# A helical minibinder against a Knr4/Smi1-like protein

The target was a Knr4/Smi1-like domain-containing protein from Bacilli: MEERVYYFKSLERPISNLELSEIEKKINVILPEDYKEFLLKVNVGIPKEQYLSFFIDDLNEEVILGTMLGISENKNFSLTDWNSEYQIELPYDSFVFGTEYGGGLFVMIVSGEDRGIYFWDHTFIFDQSSVDSNVYFLADNFTNFIENLYISEP

The starting binder had 67 residues: KYLEELKKALEKINSLPPDSDEYQELIAEGNQLIHRAYRSDDDDDDEEVEELAEELEEKFEEYMKKR

Here is the predicted structure of the unmutated complex.
Amino acid sequence: MEERVYYFKSLERPISNLELSEIEKKINVILPEDYKEFLLKVNVGIPKEQYLSFFIDDLNEEVILGTMLGISENKNFSLTDWNSEYQIELPYDSFVFGTEYGGGLFVMIVSGEDRGIYFWDHTFIFDQSSVDSNVYFLADNFTNFIENLYISEP
Amino acid sequence: KYLEELKKALEKINSLPPDSDEYQELIAEGNQLIHRAYRSDDDDDDEEVEELAEELEEKFEEYMKKR
Repeated sequence: MEERVYYFKSLERPISNLELSEIEKKINVILPEDYKEFLLKVNVGIPKEQYLSFFIDDLNEEVILGTMLGISENKNFSLTDWNSEYQIELPYDSFVFGTEYGGGLFVMIVSGEDRGIYFWDHTFIFDQSSVDSNVYFLADNFTNFIENLYISEP
Repeated sequence: KYLEELKKALEKINSLPPDSDEYQELIAEGNQLIHRAYRSDDDDDDEEVEELAEELEEKFEEYMKKR
């Protein structure tokens, strides 16, 4: 994970462990330790100077990482603000931690049989989502998710 | 609303050099605003949001060419 942290530019000040505990209370999940490490090092992050992508096997295509959410007074980058907006649509014990450059969301389920990192294809074309969730498994944990990101070219 | 914030972000982007750090940061904020505009703004605004999303994509491509 430490090598991939250098892929990110921090948009906000560093945060404290107290602030992490406040996030856990507000979004009502216990954050995994590897994800907390990322938040402490980066907080709100965007790719430094290049496309940062994840290949989704089930789609046979890549998605481009937009923003890693964090603690910010700017609601557009705020973990707590985004999760208050999406809470009713999220599975138990999960939260949105990032956005695609595009229409998708990155979601972490922190407990249970479905624990892992997921891509939620929340595009404007949801009219065909009768029972299909448009949710794709990406990784077992946050560390694996970060380590599978790669620099891509347009 | 998010649509008006998106318009303001694009206006600011248009006034900046494409190779600036602020340009990239506004592109990132614009992307967040597109997500939120589709979700919370009125359905009547969706066509305008899509037009602004295309404009933001063009600005992002311009940034990537200059870098």

The binder's second helix lay across the site. Its early turns met target K9, L11 and I46, its middle faced target N76, F77, W82 and T99, and its far end reached the acidic target residues D81, E85 and E89. The third helix rested against target Y51 and Y101.

Each variant was built on the incumbent, the best design so far, and compared with it. All structures and changes in binding described here were computed, and none was measured.

## Q24K+N31D+R36Q

With Q24K+N31D+R36Q, all in the second helix, the modelled interface deteriorated sharply. Binder K24 kept the glutamine's contacts, but D31 lost a hydrogen bond to the backbone of target E100. Neutral Q36 gave up salt bridges to target D81 and E85 and a bond to the K75 backbone, plausibly the greatest cost.

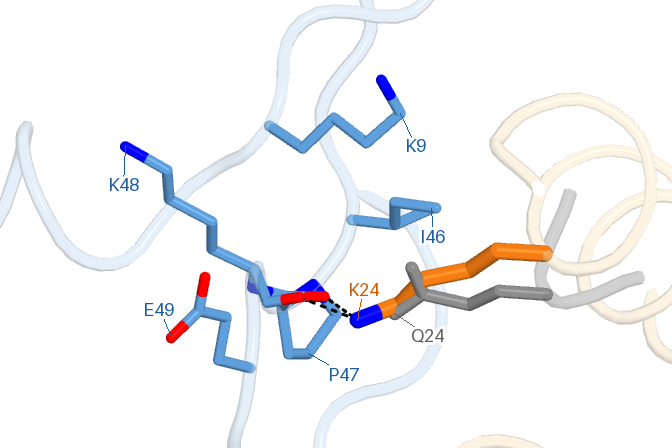
Q24K near target I46, P47 and K48, with the old side chain gray, the new one orange and target residues blue. Here and below, any dashes link polar atoms that lie close in one sampled model; the description keeps to bonds found in a majority of the models.

## H35I+Y63W

H35I+Y63W left predicted binding essentially unchanged. Binder I35 stayed against target W82, T99 and G103 but could not form the histidine's hydrogen bonds to the E100 and G102 backbone. In the third helix, W63 gained contact with target E49. Gains and losses may have cancelled, and the starting design remained the incumbent.

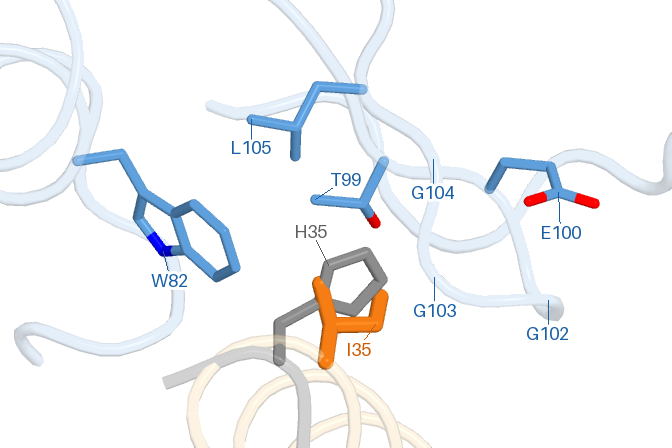
H35I beside target W82, T99 and G103.

## H35I+R39H

H35I+R39H was predicted to bind better and became the incumbent. Binder I35 again offered a nonpolar surface to target W82. H39 replaced the arginine's salt bridge to target E89 with hydrogen bonds to E85 and E89, while lying against both and Y86. The compact ring may have suited this spot, though neither substitution was tried alone.

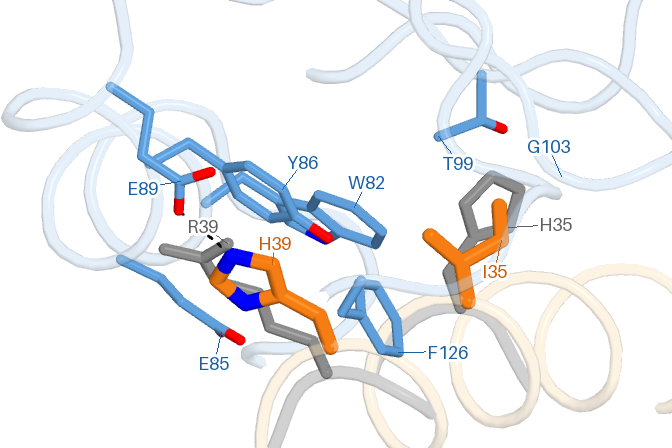
H35I and R39H with target W82, E85, Y86 and E89.

## Q32H+E61P

Computed binding went down with Q32H+E61P. Binder H32, in the middle of the interface, preserved the hydrogen bonds to target T99 and the N76 backbone. Position 61 had only grazed the target, but proline lacks the amide hydrogen a helix needs and may have disturbed the third helix.

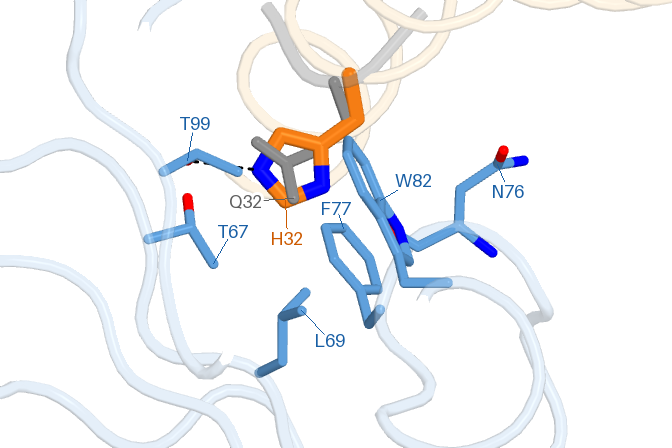
Q32H among target N76, F77, W82 and T99.

## D21N+I35V+M64S

D21N+I35V+M64S was predicted to destabilize the complex. Neutral N21, in a binder loop, lost the salt bridge to target K9, and the small S64 largely withdrew from target Q50 and Y51. V35 kept the isoleucine's partners and added target L105, but nearby binder H39 lost its bonds to both glutamates.

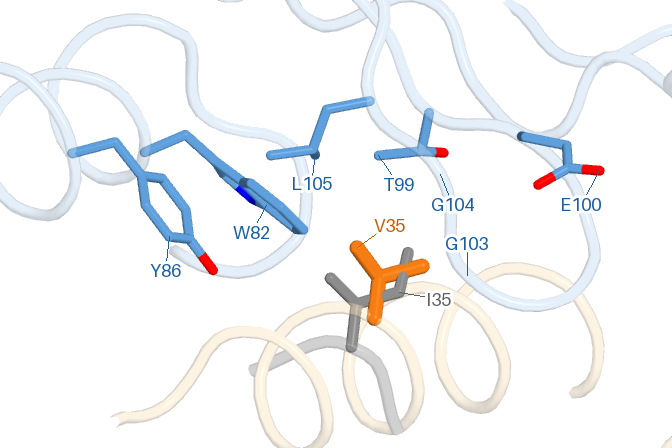
I35V facing target W82, T99, G103 and L105.

## Q32G+H39R

Predicted binding was greatly reduced by Q32G+H39R. Binder R39 formed salt bridges with target E85 and E89, but G32 had no side chain to bond with target T99 or fill the space beside F77 and W82. That vacancy, together with glycine's poor helix propensity, probably added to any cost of reversing R39H.

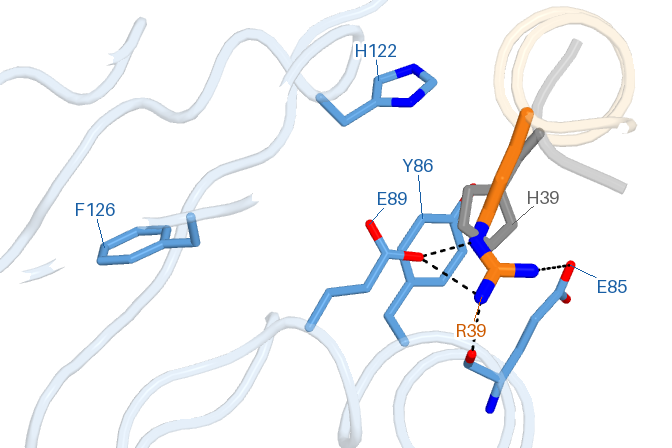
H39R near target E85, Y86 and E89.

## Q24F+N31D+Y38F

Q24F+N31D+Y38F was predicted to bind worse. Binder F24 still touched target I46 but could not hydrogen-bond to the P47 and K48 backbone, and D31 again lost the bond to the target's E100 backbone. Neither ring at binder position 38 engaged the target steadily, so the lost polar contacts seemed the likelier cause.

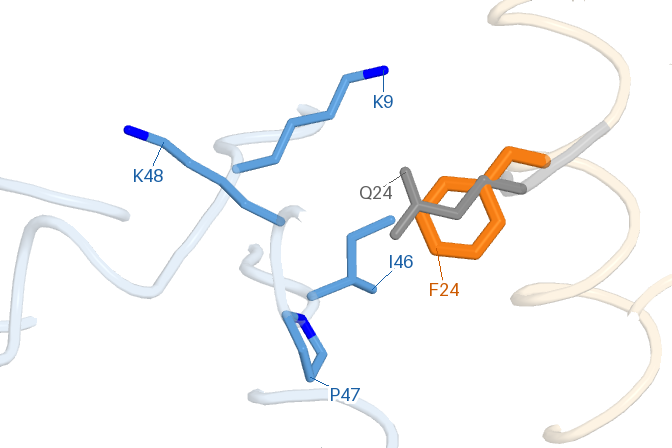
Q24F beside target I46, P47 and K48.

## Y23F+Q32F+Y38L

The modelled interface deteriorated severely with Y23F+Q32F+Y38L. The binder could not be placed reliably, leaving no new contacts to interpret. Of the replaced residues, only Q32 had consistently engaged the target, and a bulky ring unable to make its hydrogen bonds was a reasonable suspect.

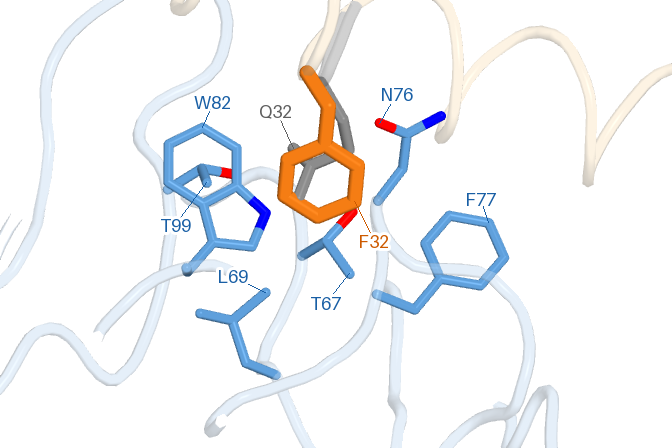
Q32F with target N76, F77, W82 and T99.

## E25D+I35V+R67S

E25D+I35V+R67S lowered computed binding. The shorter binder D25 kept a salt bridge to target K9 but no longer reached L11, and binder D21 lost its own bridge to K9. The terminal residue stayed marginal. As before, V35 coincided with binder H39 losing hold of target E85.

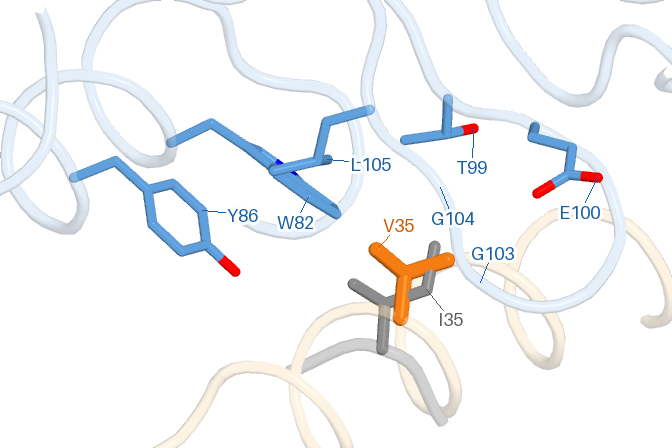
I35V against target W82, T99 and L105.

## L33F+Y38E+F60W

L33F+Y38E+F60W was predicted to destabilize the complex strongly. Binder F33 still met target N76, E38 only brushed G103, and W60 added target I64 to its partners Y51 and Y101. However, binder R36 lost its links to target K75 and D81, suggesting that the substitutions had shifted the second helix.

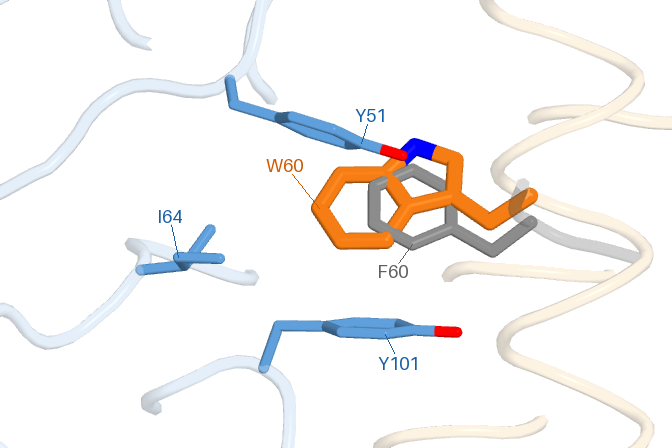
F60W among target Y51, I64 and Y101.

## Q32N+F60I+M64L

Computed binding fell steeply with Q32N+F60I+M64L. Binder N32 kept the central hydrogen bonds and added one to target T67, though it no longer touched F77. I60 and L64 both came away from the target, so the third helix lost its grip on target Q50, Y51 and Y101.

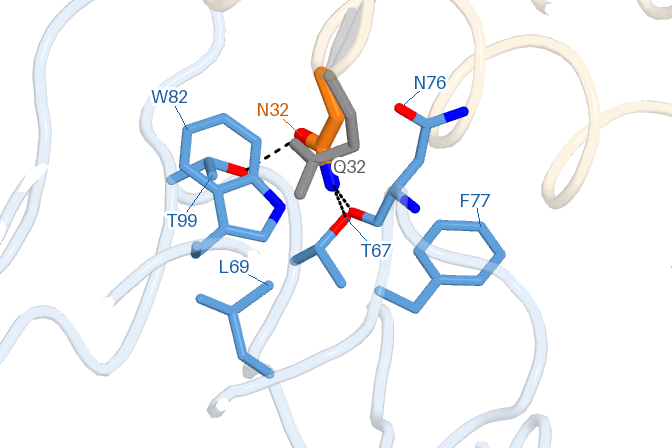
Q32N near target T67, N76, W82 and T99.

## A28I+R36K

A28I+R36K was predicted to bind far worse. In the second helix, I28 added contact with target I46 to that with F77. Binder K36, although still positive, bonded to target N76 and lost the K75, D81 and E85 interactions. Arginine's reach and forked head may have mattered beyond its charge, though crowding by I28 could also have contributed.

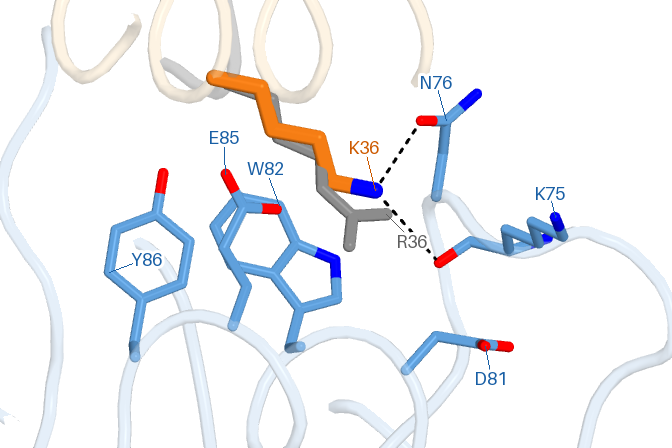
R36K with target K75, N76, D81, W82 and E85.

## Q32N+F60I

Q32N+F60I greatly reduced predicted binding. Binder N32 made the same contacts as before, and I60 again left target Y51 and Y101. M64L was therefore not needed for a large loss. The missing aromatic ring offered a plausible explanation, but this pair could not separate it from Q32N.

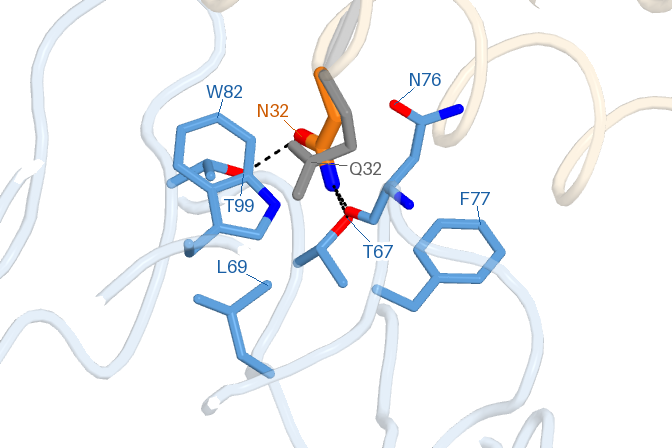
Q32N facing target T67, N76, W82 and T99.

## Y38L+L56W

With Y38L+L56W, the modelled interface deteriorated. Binder L38 only skimmed target F124, and W56, in the third helix, made no more of target Y101 than leucine had. Binder H39 lost contact with target E85, but the substituted residues' own contacts did little to explain the result.

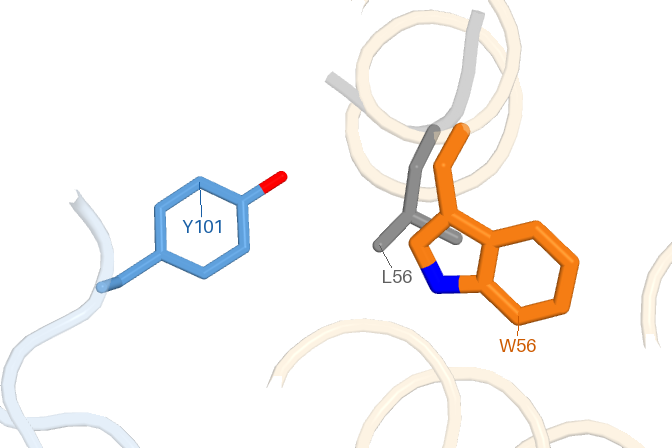
L56W beside target Y101.

## Y2K+Q24M

Predicted binding was reduced by Y2K+Q24M. In the first helix, K2 lost the tyrosine's hydrogen bond to target E85 and formed no salt bridge in its place. Binder M24, lacking an amide, gave up the bonds to the target's P47 and K48 backbone and scarcely reached I46.

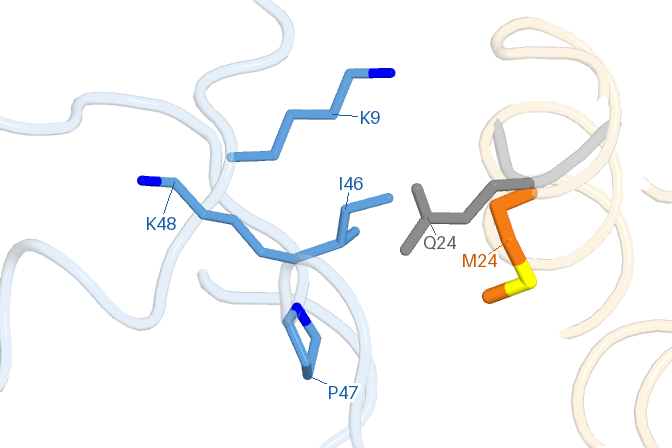
Q24M near target I46, P47 and K48.

## Q32N+I34V+K65R

Q32N+I34V+K65R was predicted to stabilize the complex and became the incumbent. Binder N32 retained hydrogen bonds to target T99 and the N76 backbone, and binder E5 gained one to N76. V34 and R65, like their predecessors, made no lasting target contact, so the source of the gain was unclear. Asparagine was evidently acceptable here, which cast more suspicion on F60I in the earlier variants.

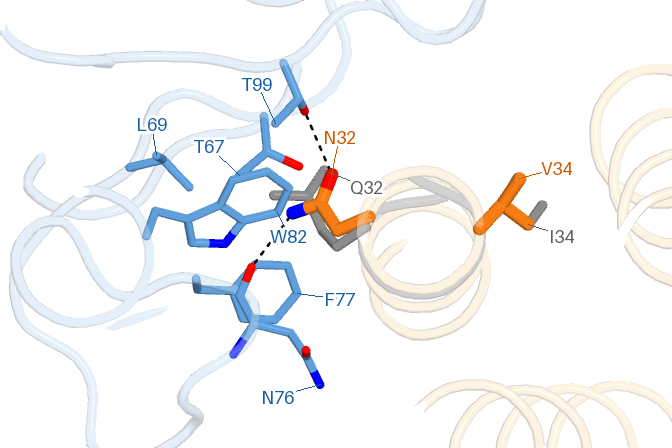
Q32N and I34V, with target N76, W82 and T99.

## N31H+F60I

Computed binding declined with N31H+F60I. Binder H31 preserved the asparagine's contacts with target E100 and Y101. I60 touched target Y101 this time but lost Y51, again suggesting that a branched aliphatic side chain spanned the tyrosines less well than phenylalanine.

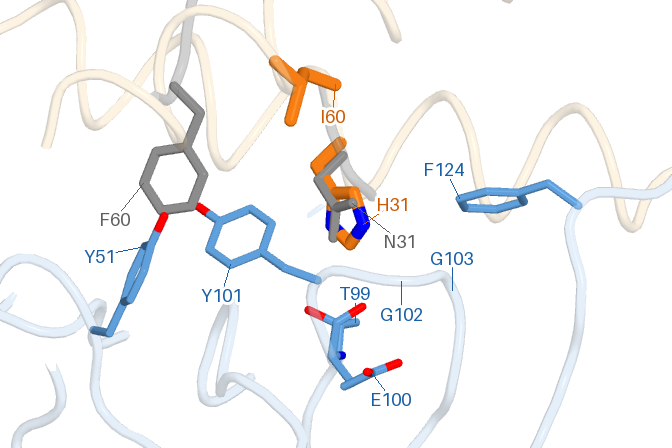
N31H and F60I with target Y51, E100 and Y101.

## Y63W+M64L

Y63W+M64L made no appreciable difference to predicted binding, and the incumbent stayed. Binder W63 gained contact with target E49, while L64 kept target Y51 and exchanged Q50 for P154. This end of the third helix appeared to tolerate alternative hydrophobic side chains.

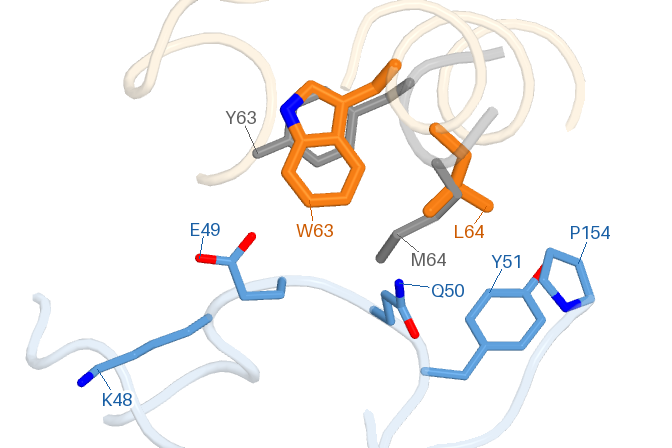
Y63W and M64L near target E49, Q50, Y51 and P154.

## The final design

The best design carried Q32N+I34V+H35I+R39H+K65R. It had a confidently modelled interface and was predicted to bind far better than the start.

Its sequence was: KYLEELKKALEKINSLPPDSDEYQELIAEGNNLVIRAYHSDDDDDDEEVEELAEELEEKFEEYMRKR

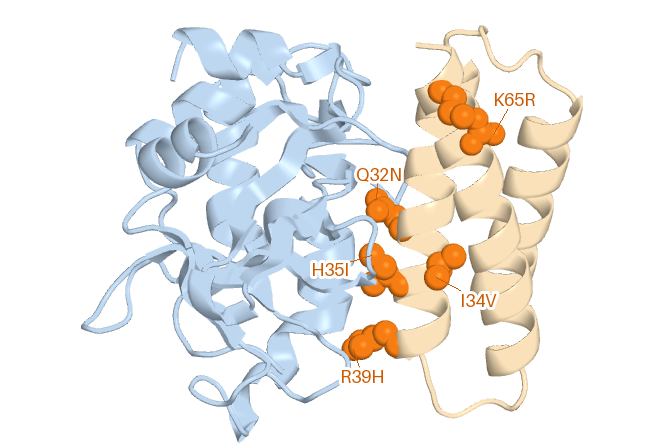
The final complex, with the target pale blue, the binder pale orange and side chains that differ from the start as orange spheres.

## What the target wanted

Because substitutions came in groups, these preferences were inferences. The predictions favored an interface carried by the second helix, with a small amide at binder position 32 bonding to target T99 and the N76 backbone. They favored isoleucine at 35 against target W82, paired with histidine at 39 between target E85 and E89, and arginine at 36 to bridge target D81 and E85.

Around that core, they favored hydrogen-bond donors at binder positions 24 and 31 for the target's exposed backbone, and acidic residues at 21 and 25 near target K9. On the third helix, they favored phenylalanine at 60 across target Y51 and Y101, supported by methionine or leucine at 64.

Variants with glycine or an aromatic ring at binder position 32, a replacement for R36 or F60, valine at 35, aspartate at 31 or proline in the third helix were all predicted to bind worse, making these the changes to avoid.